The binder covers a surface of a DUF4916 domain-containing protein from Bowdeniella where strands, loops and helical segments meet, and where hydrophobic side chains lie among many acidic ones.

Target, possibly one domain of the full protein: MADLASSDHGPWLPPDRLELIRASVPLVYVEAIPVRTDDDGTITHVGLLLGAPRSERIERAIVSGRVMYLEPLREALKRNIEKDLGPLALPRIPYSPVPFTVRQYVPHTLDSSDPSLSYDPRQHAVALVYVVPIAGDVQIEGDCLGFDWFDIDDVRSPALADELASGHGEILAQLAATCR

Starting design, a 70-residue minibinder: PSELTRGLRQAVRDAKELAQRSLDLGIPEDEAAEIHKEELAQYADLVPADQFERLIRIAIWQVRREARNR

This is the structural model for those sequences.
């Protein structure tokens, strides 16, 4: 009797095959907006990473990562939050699979009025975006340069908007609008 | 983390420290950015020049925002 590794979250691929697949099909991402709430459950703060992502532009971003083949969405959220915020973040991941919003990222400017479209020169991605309360302590991992909590009232400031990764300013504006 | 990442993390820490000092001294934001660019020159080659200036301005805005929110 073979003891197979349980749930396989997708195979590792050689880089040239992964690149071909990225050029051929849209990829699914999960994104997590780290939040803090007051005693009434009202969002008071948003957590933002500082990084130098795909464009080598130093910018603020929410947690973002690819969903692996056969990986459930809650597992993808847990894995990516731990990747970026560390093992002590204690995220309160929603049980519902329904996201707060959906973003689309494309490598070319499309002639479209779809307000959910954003530019990402690397790929075509569809991101399922979730609001995730963080109960624990953040310890940045990997190549992130920092992480800071921002008052929800600051997310629409022009200075912060200029700092944000493509698409993330629109996400945060949507969130702030629900908190009034 | 990579050597580049460690260097940039140190640059961020130093930029925040300078931003606190210039705030305490009452230096206007644009003047502080020019001063900090000189003080942080050791980090200028880690990233393109426009990203180095961006790092400096991000740190200034963050520190001054946090001070207002206390």
């Amino acid at each position: 009797m073979a003891d197979l590794a349980s749930s396989d979250h997708g195979p590792w691929l050689p880089p040239d095959r992964l690149e071909l697949i990225r050029a051929s099909v849209p990829l699914v991402y999960v994104e997590a907006i780290p939040v803090r709430t007051d005693d009434d459950g009202t969002i008071t703060h948003v957590g933002l990473l500082l990084g130098a992502p795909r464009s080598e532009r130093i910018e603020r971003a929410i947690v973002s990562g690819r969903v692996m083949y056969l990986e459930p969405l809650r597992e993808a959220l847990k894995r990516n939050i731990e990747k970026d915020l560390g093992p002590l973040a204690l995220p309160r991941i929603p049980y519902s699979p329904v996201p707060f919003t959906v973003r689309q990222y494309v490598p070319h400017t499309l002639d479209s009025s779809d307000p959910s479209l954003s530019y990402d020169p690397r790929q075509h991605a569809v991101a399922l975006v979730y609001v995730v309360p963080i109960a624990g302590d953040v310890q940045i991992e990997g190549d992130c340069l920092g992480f800071d909590w921002f008052d929800i009232d600051d997310v629409r400031s022009p200075a912060l908007a200029d700092e944000l990764a493509s698409g993330h300013g629109e996400i945060l504006a949507q969130l702030a609008a629900t908190c009034r | 983390p990579s050597e580049l990442t460690r260097g940039l993390r140190q640059a961020v820490r130093d930029a925040k420290e300078l931003a606190q000092r210039s705030l305490d001294l009452g230096i206007p934001e644009d003047e502080a950015a020019e001063i900090h660019k000189e003080e942080l020159a050791q980090y200028a080659d880690l990233v393109p020049a426009d990203q180095f200036e961006r790092l400096i301005r991000i740190a200034i805005w963050q520190v001054r925002r946090e001070a207002r929110n206390r």

The binder meets this surface with its first and third helices. All structures and binding outcomes here come from prediction rather than experiment. Each trial alters the template, meaning the best design so far, and is judged against it.

## Trial 1: Arg9Trp

Arg9Trp is predicted to produce much weaker binding. In the template, this first-helix arginine lies against the target's Ile140 and Leu145 and hydrogen bonds to the backbone of Gly142 and Cys144. The variant cannot be placed reliably on the target. A rigid indole probably cannot reproduce that pairing of a slender, nonpolar stem with a tip that donates hydrogen bonds.

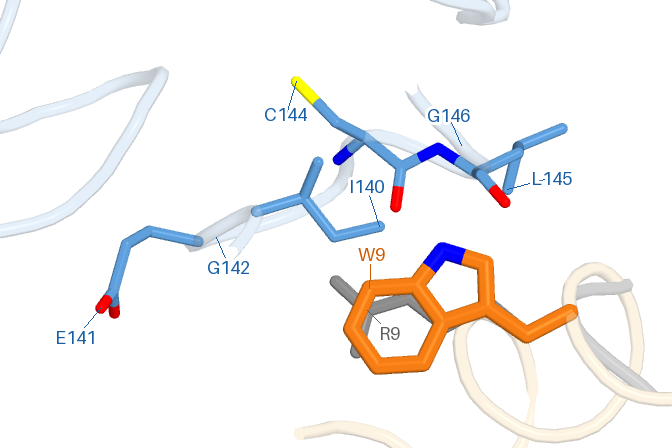
Arg9Trp overlaid on the template's pose near target Ile140, Gly142, Cys144 and Leu145, with the old side chain gray, the new one orange and target residues blue. The close-ups each come from a single predicted structure, whose polar contacts are dashed; the text follows the consensus of the predictions, so the two can differ.

## Trial 2: Arg54Tyr

The Arg54Tyr variant is modelled as a far worse binder than the template. Although close to the target's like-charged Arg57, this third-helix arginine forms a salt bridge with Asp162 and hydrogen bonds to the backbone of target Ile58, Asp162 and Glu163. Tyrosine only rests against target Ile58 and Glu163, which seems poor compensation for the polar network.

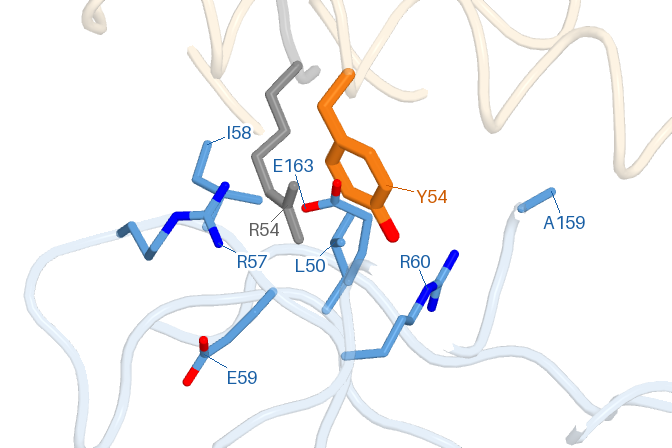
Arg54Tyr with target Arg57, Ile58 and Glu163.

## Trial 3: Arg9Gln, Ile58Val, Arg65Gln

Together, Arg9Gln, Ile58Val and Arg65Gln are predicted to leave a much poorer binder, with no dependable binding mode. Besides replacing Arg9, they shorten the binder's Ile58, which touches target Leu50 and Glu163, and remove the charge that pairs Arg65 with target Asp154. Their effects cannot be separated.

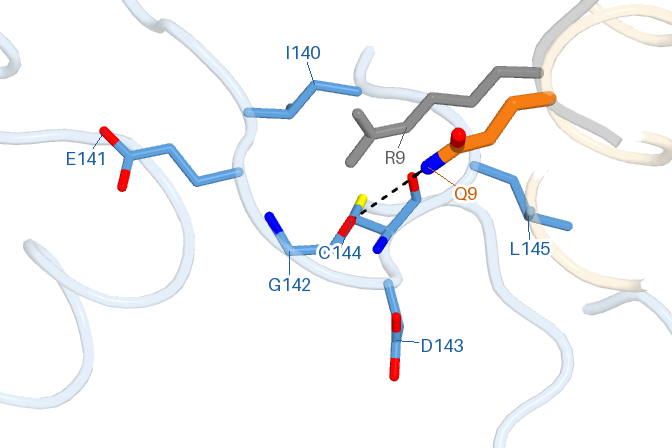
Arg9Gln with target Ile140, Gly142, Cys144 and Leu145.

## Trial 4: Arg9Ile, Gln51Asn, Arg54Leu

In silico, affinity falls steeply with Arg9Ile, Gln51Asn and Arg54Leu, and the binder's position becomes uncertain. Neither aliphatic replacement can make arginine's side-chain hydrogen bonds. Asparagine also has less reach than Gln51, a third-helix residue that bonds to the backbone of target Ile58. Any of these could contribute.

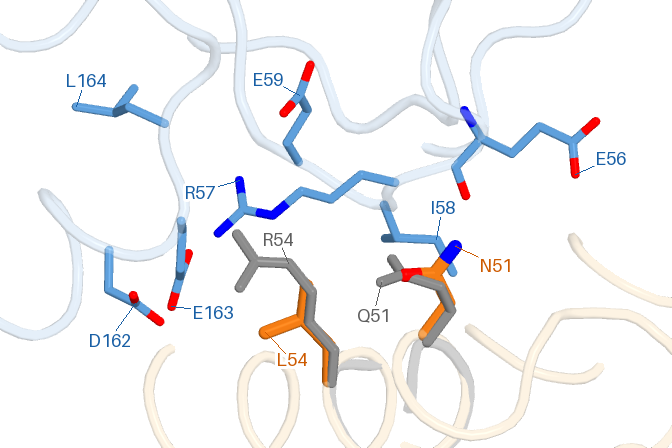
Arg54Leu and Gln51Asn overlaid on the template's pose near target Arg57, Ile58, Asp162 and Glu163.

## Trial 5: Arg9Tyr

What Arg9Tyr produces is much weaker predicted binding. As with tryptophan, no convincing complex emerges. A ring with a single hydroxyl appears unable to replace arginine's bonds to the target backbone at Gly142 and Cys144.

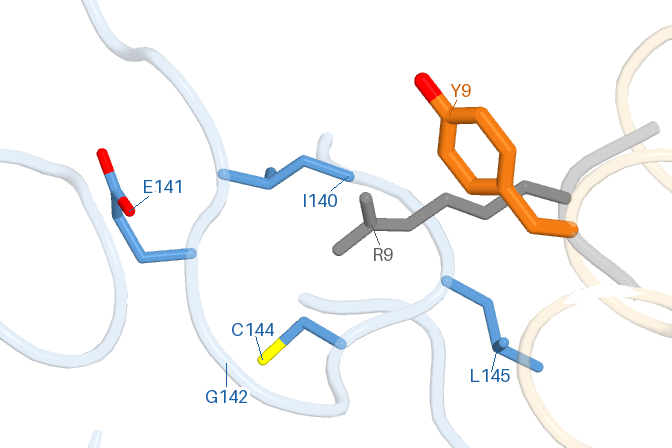
Arg9Tyr with target Ile140, Gly142, Cys144 and Leu145.

## Trial 6: Pro1Asp, Arg9Tyr, Arg54Lys

The variant carrying Pro1Asp, Arg9Tyr and Arg54Lys is computed to bind far worse than the template, and its placement is unresolved. The binder's terminal Pro1 only grazes target Gly142 and Asp143. Since Arg9Tyr is very damaging alone, this trial cannot show whether lysine can stand in for Arg54.

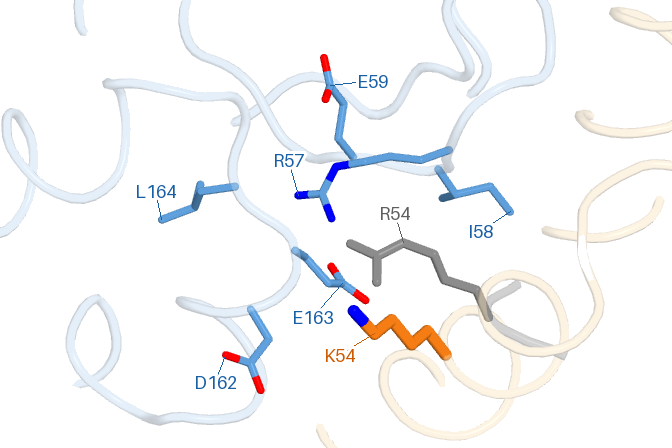
Arg54Lys with target Ile58, Asp162 and Glu163.

## Trial 7: Asn69Gln

Asn69Gln is predicted to leave binding essentially unchanged. At the end of the third helix, the longer amide keeps asparagine's hydrogen bond to target Asp154, suggesting some freedom in side-chain length. The change is not carried forward.

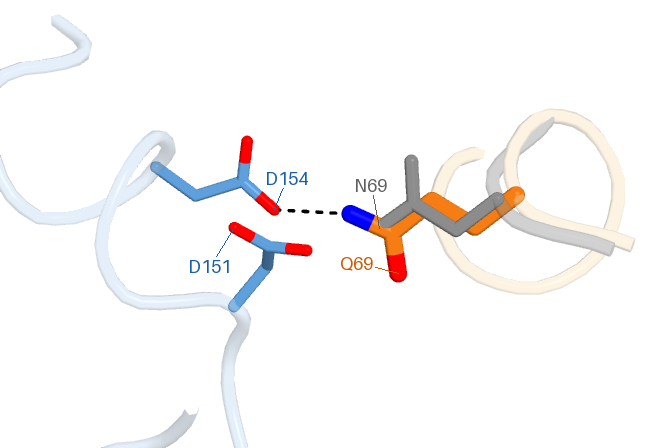
Asn69Gln with target Asp151 and Asp154.

## Trial 8: Gln51Glu

Computed affinity declines with Gln51Glu. Glutamate keeps the contact with target Arg57 and the backbone bond to target Ile58, but no longer packs against that isoleucine. The binder's Arg54 also loses its bond to the backbone of target Asp162. Added negative charge may suit this acidic surface poorly, even beside Arg57.

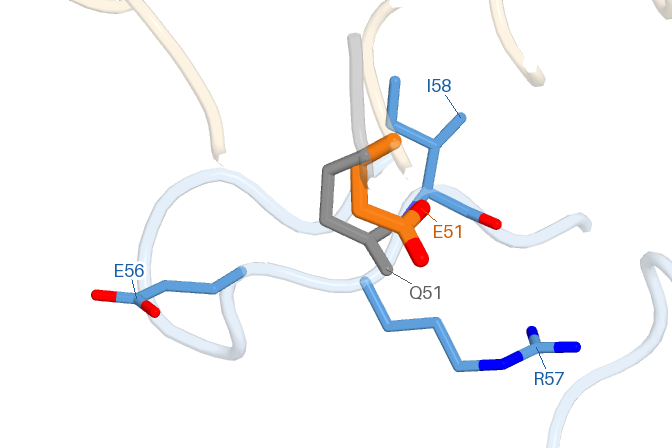
Gln51Glu with target Glu56, Arg57 and Ile58.

## Trial 9: Thr5His

Thr5His yields much weaker binding in the model. Early in the first helix, threonine both touches and hydrogen bonds to target Asp143, whereas histidine only touches it. That difference need not explain so large a drop, and the ring may simply fit badly against the target's loop.

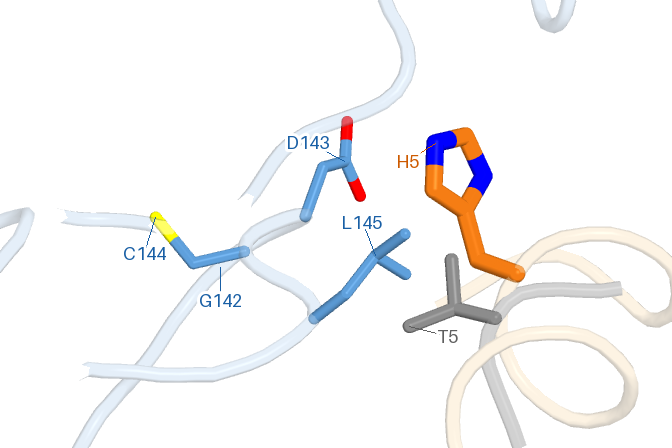
Thr5His with target Gly142, Asp143 and Cys144.

## Trial 10: Lys16Thr

The Lys16Thr variant is predicted to be about as good a binder as the template. The first-helix lysine forms a salt bridge with target Asp148, while threonine makes no lasting contact. The ion pair apparently adds little, and the template stays as it is.

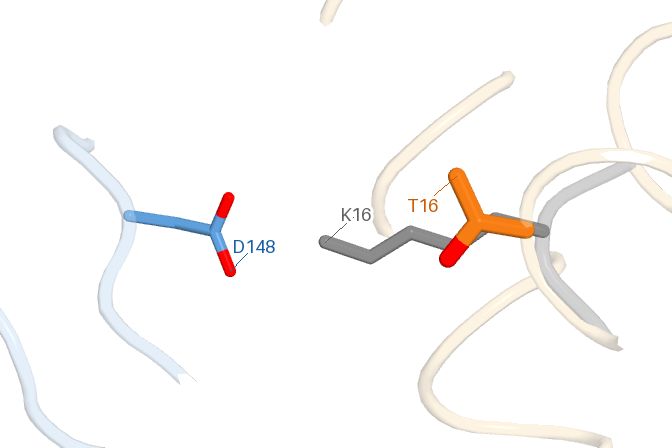
Lys16Thr with target Asp148.

## Trial 11: Thr5Val

Thr5Val is predicted to make a better binder. Valine keeps threonine's branched shape and its contact with target Asp143, without the hydrogen bond. On the third helix, Trp61 gains contact with target Ser157 and Gln62 with target Phe150. Since histidine and valine both lose the bond, compact shape probably matters more here than polarity. This variant becomes the template.

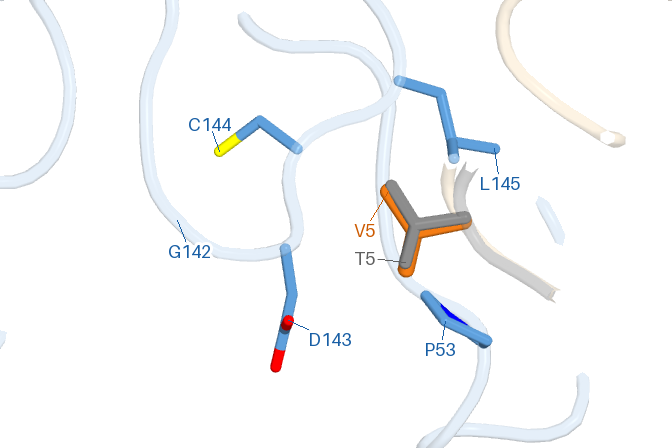
Thr5Val with target Gly142, Asp143 and Leu145.

## Trial 12: Val5Arg, Leu55Trp, Gln62Thr

In silico, Val5Arg, Leu55Trp and Gln62Thr together lower affinity sharply, leaving no trustworthy pose. Large side chains replace Val5, beside target Asp143, and Leu55, against target Ile58. Threonine may also be too short for Gln62's hydrogen bonds to target Arg60 and Asp148. Crowding and lost bonds are both plausible causes.

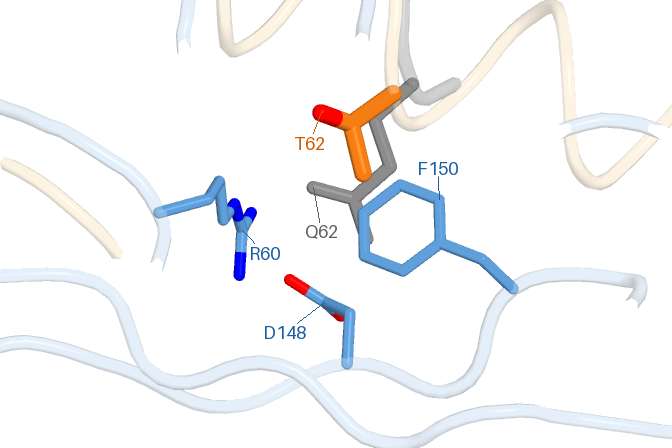
Gln62Thr with target Arg60, Asp148 and Phe150.

## Trial 13: Gln51Trp, Arg54Tyr, Ile58Gln

Gln51Trp, Arg54Tyr and Ile58Gln produce much weaker predicted binding. Trp51 touches target Ile58 and Leu145, and Tyr54 touches target Ile58 and Glu163, but the backbone hydrogen bonds from both positions vanish. Gln58 gives up isoleucine's packing on target Leu50 and Glu163 for glancing contacts. Arg54Tyr was already costly alone, so the share of the other changes is unclear.

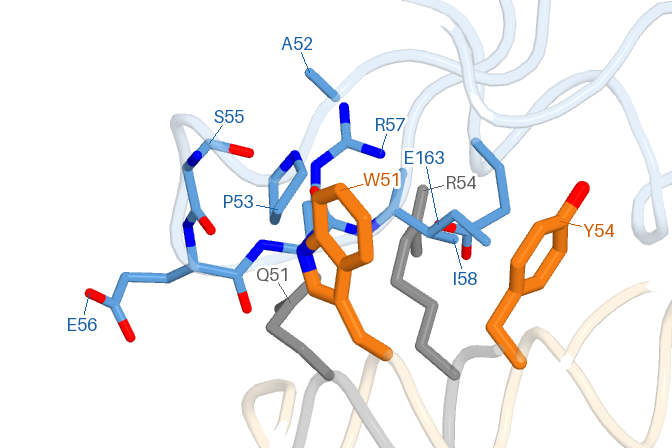
Arg54Tyr and Gln51Trp with target Glu56, Arg57, Ile58 and Glu163.

## Trial 14: Arg54Leu

The Arg54Leu variant is modelled as a far worse binder, with no well-defined position on the target. Leucine cannot bond to the backbone of target Ile58, Asp162 or Glu163. Taken with tyrosine, it suggests that this site needs arginine's polar tip more than hydrophobic bulk.

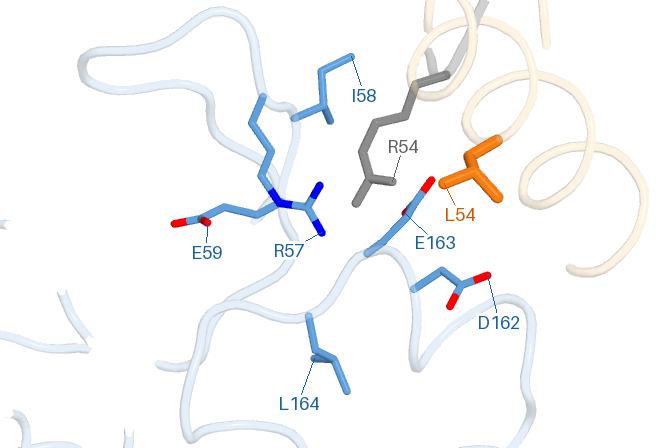
Arg54Leu with target Ile58, Asp162 and Glu163.

## Trial 15: Gly7Arg

Gly7Arg is expected to leave binding about the same. Neither residue at this first-helix position engages the target steadily, although the binder's Leu8 picks up a contact with target Pro53. The change is not kept.

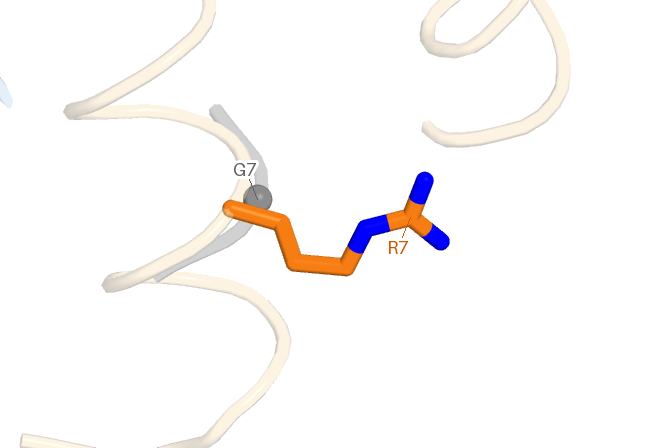
Gly7Arg, with no target residue near enough to be drawn.

## Trial 16: Asn69His

With Asn69His, computed affinity is on par with the template. Histidine preserves the hydrogen bond to target Asp154 and adds packing against Asp151 and Asp154. The extra contact brings no evident benefit, and the template is retained.

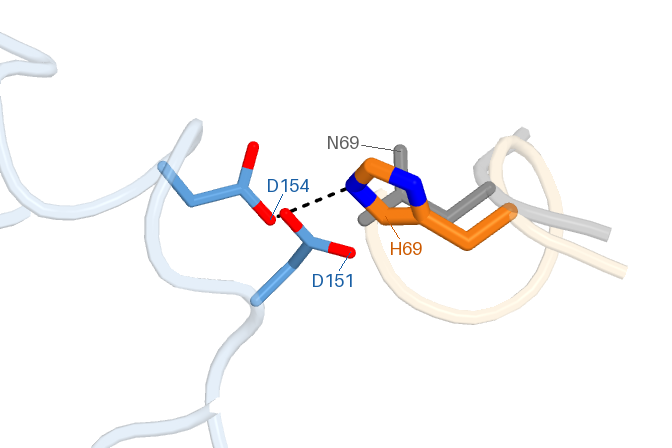
Asn69His with target Asp151 and Asp154.

## Trial 17: Leu25Ala, Trp61Leu, Asn69His

Leu25Ala, Trp61Leu and Asn69His together produce tighter predicted binding. Position 25, in the first helix, has no persistent target contact before or after. Trp61 lay against target Phe150, Ser157, Ala159 and Leu160, whereas leucine merely brushes Ala159 and Glu163. His69 now hydrogen bonds to both target Asp151 and Asp154. The binder's Arg65 gains contact with target Phe150 and switches its salt bridge from Asp154 to Glu163, while Gln62 loses its bond to target Asp148.

Removing the indole may let the end of the third helix settle differently. However, Asn69His made little difference alone and the other changes are untested singly, so the gain belongs to the set. All three are kept.

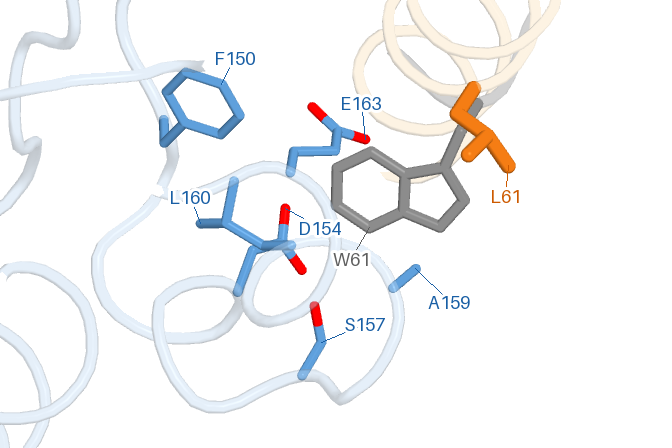
Trp61Leu with target Phe150, Ser157, Ala159, Leu160 and Glu163.

## The resulting design

The best design overall carries Thr5Val, Leu25Ala, Trp61Leu and Asn69His. It is predicted to bind far better than the starting design, with a confidently modelled interface.

Its sequence: PSELVRGLRQAVRDAKELAQRSLDAGIPEDEAAEIHKEELAQYADLVPADQFERLIRIAILQVRREARHR

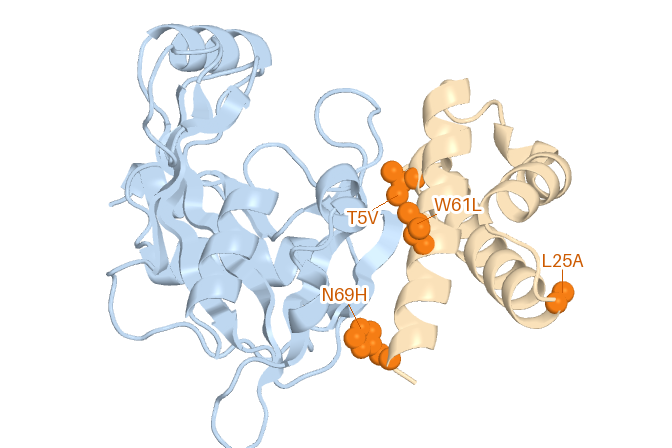
The whole complex, with the target pale blue, the binder pale orange and side chains that differ from the start as orange spheres.

Against this target, the predictions favor arginine at binder positions 9 and 54, where it reaches the backbone at target Gly142 and Cys144, and at target Ile58, Asp162 and Glu163, respectively. They favor compact valine at position 5 and neutral glutamine over glutamate at 51. The binder's Leu8, Val12, Leu55 and Ile58 supply hydrophobic contact with target Leu145, Leu50 and Ile58, while Gln62 and Arg65 meet target Phe150, though none of these is tested alone.

Binder positions 7 and 16 appear tolerant, position 69 accepts several hydrogen-bonding side chains facing target Asp154, and position 61 can do without a large aromatic, at least in the combination tried. The predictions argue against aromatic or aliphatic replacements for the arginines at 9 and 54, a bulky ring at 5 and negative charge at 51.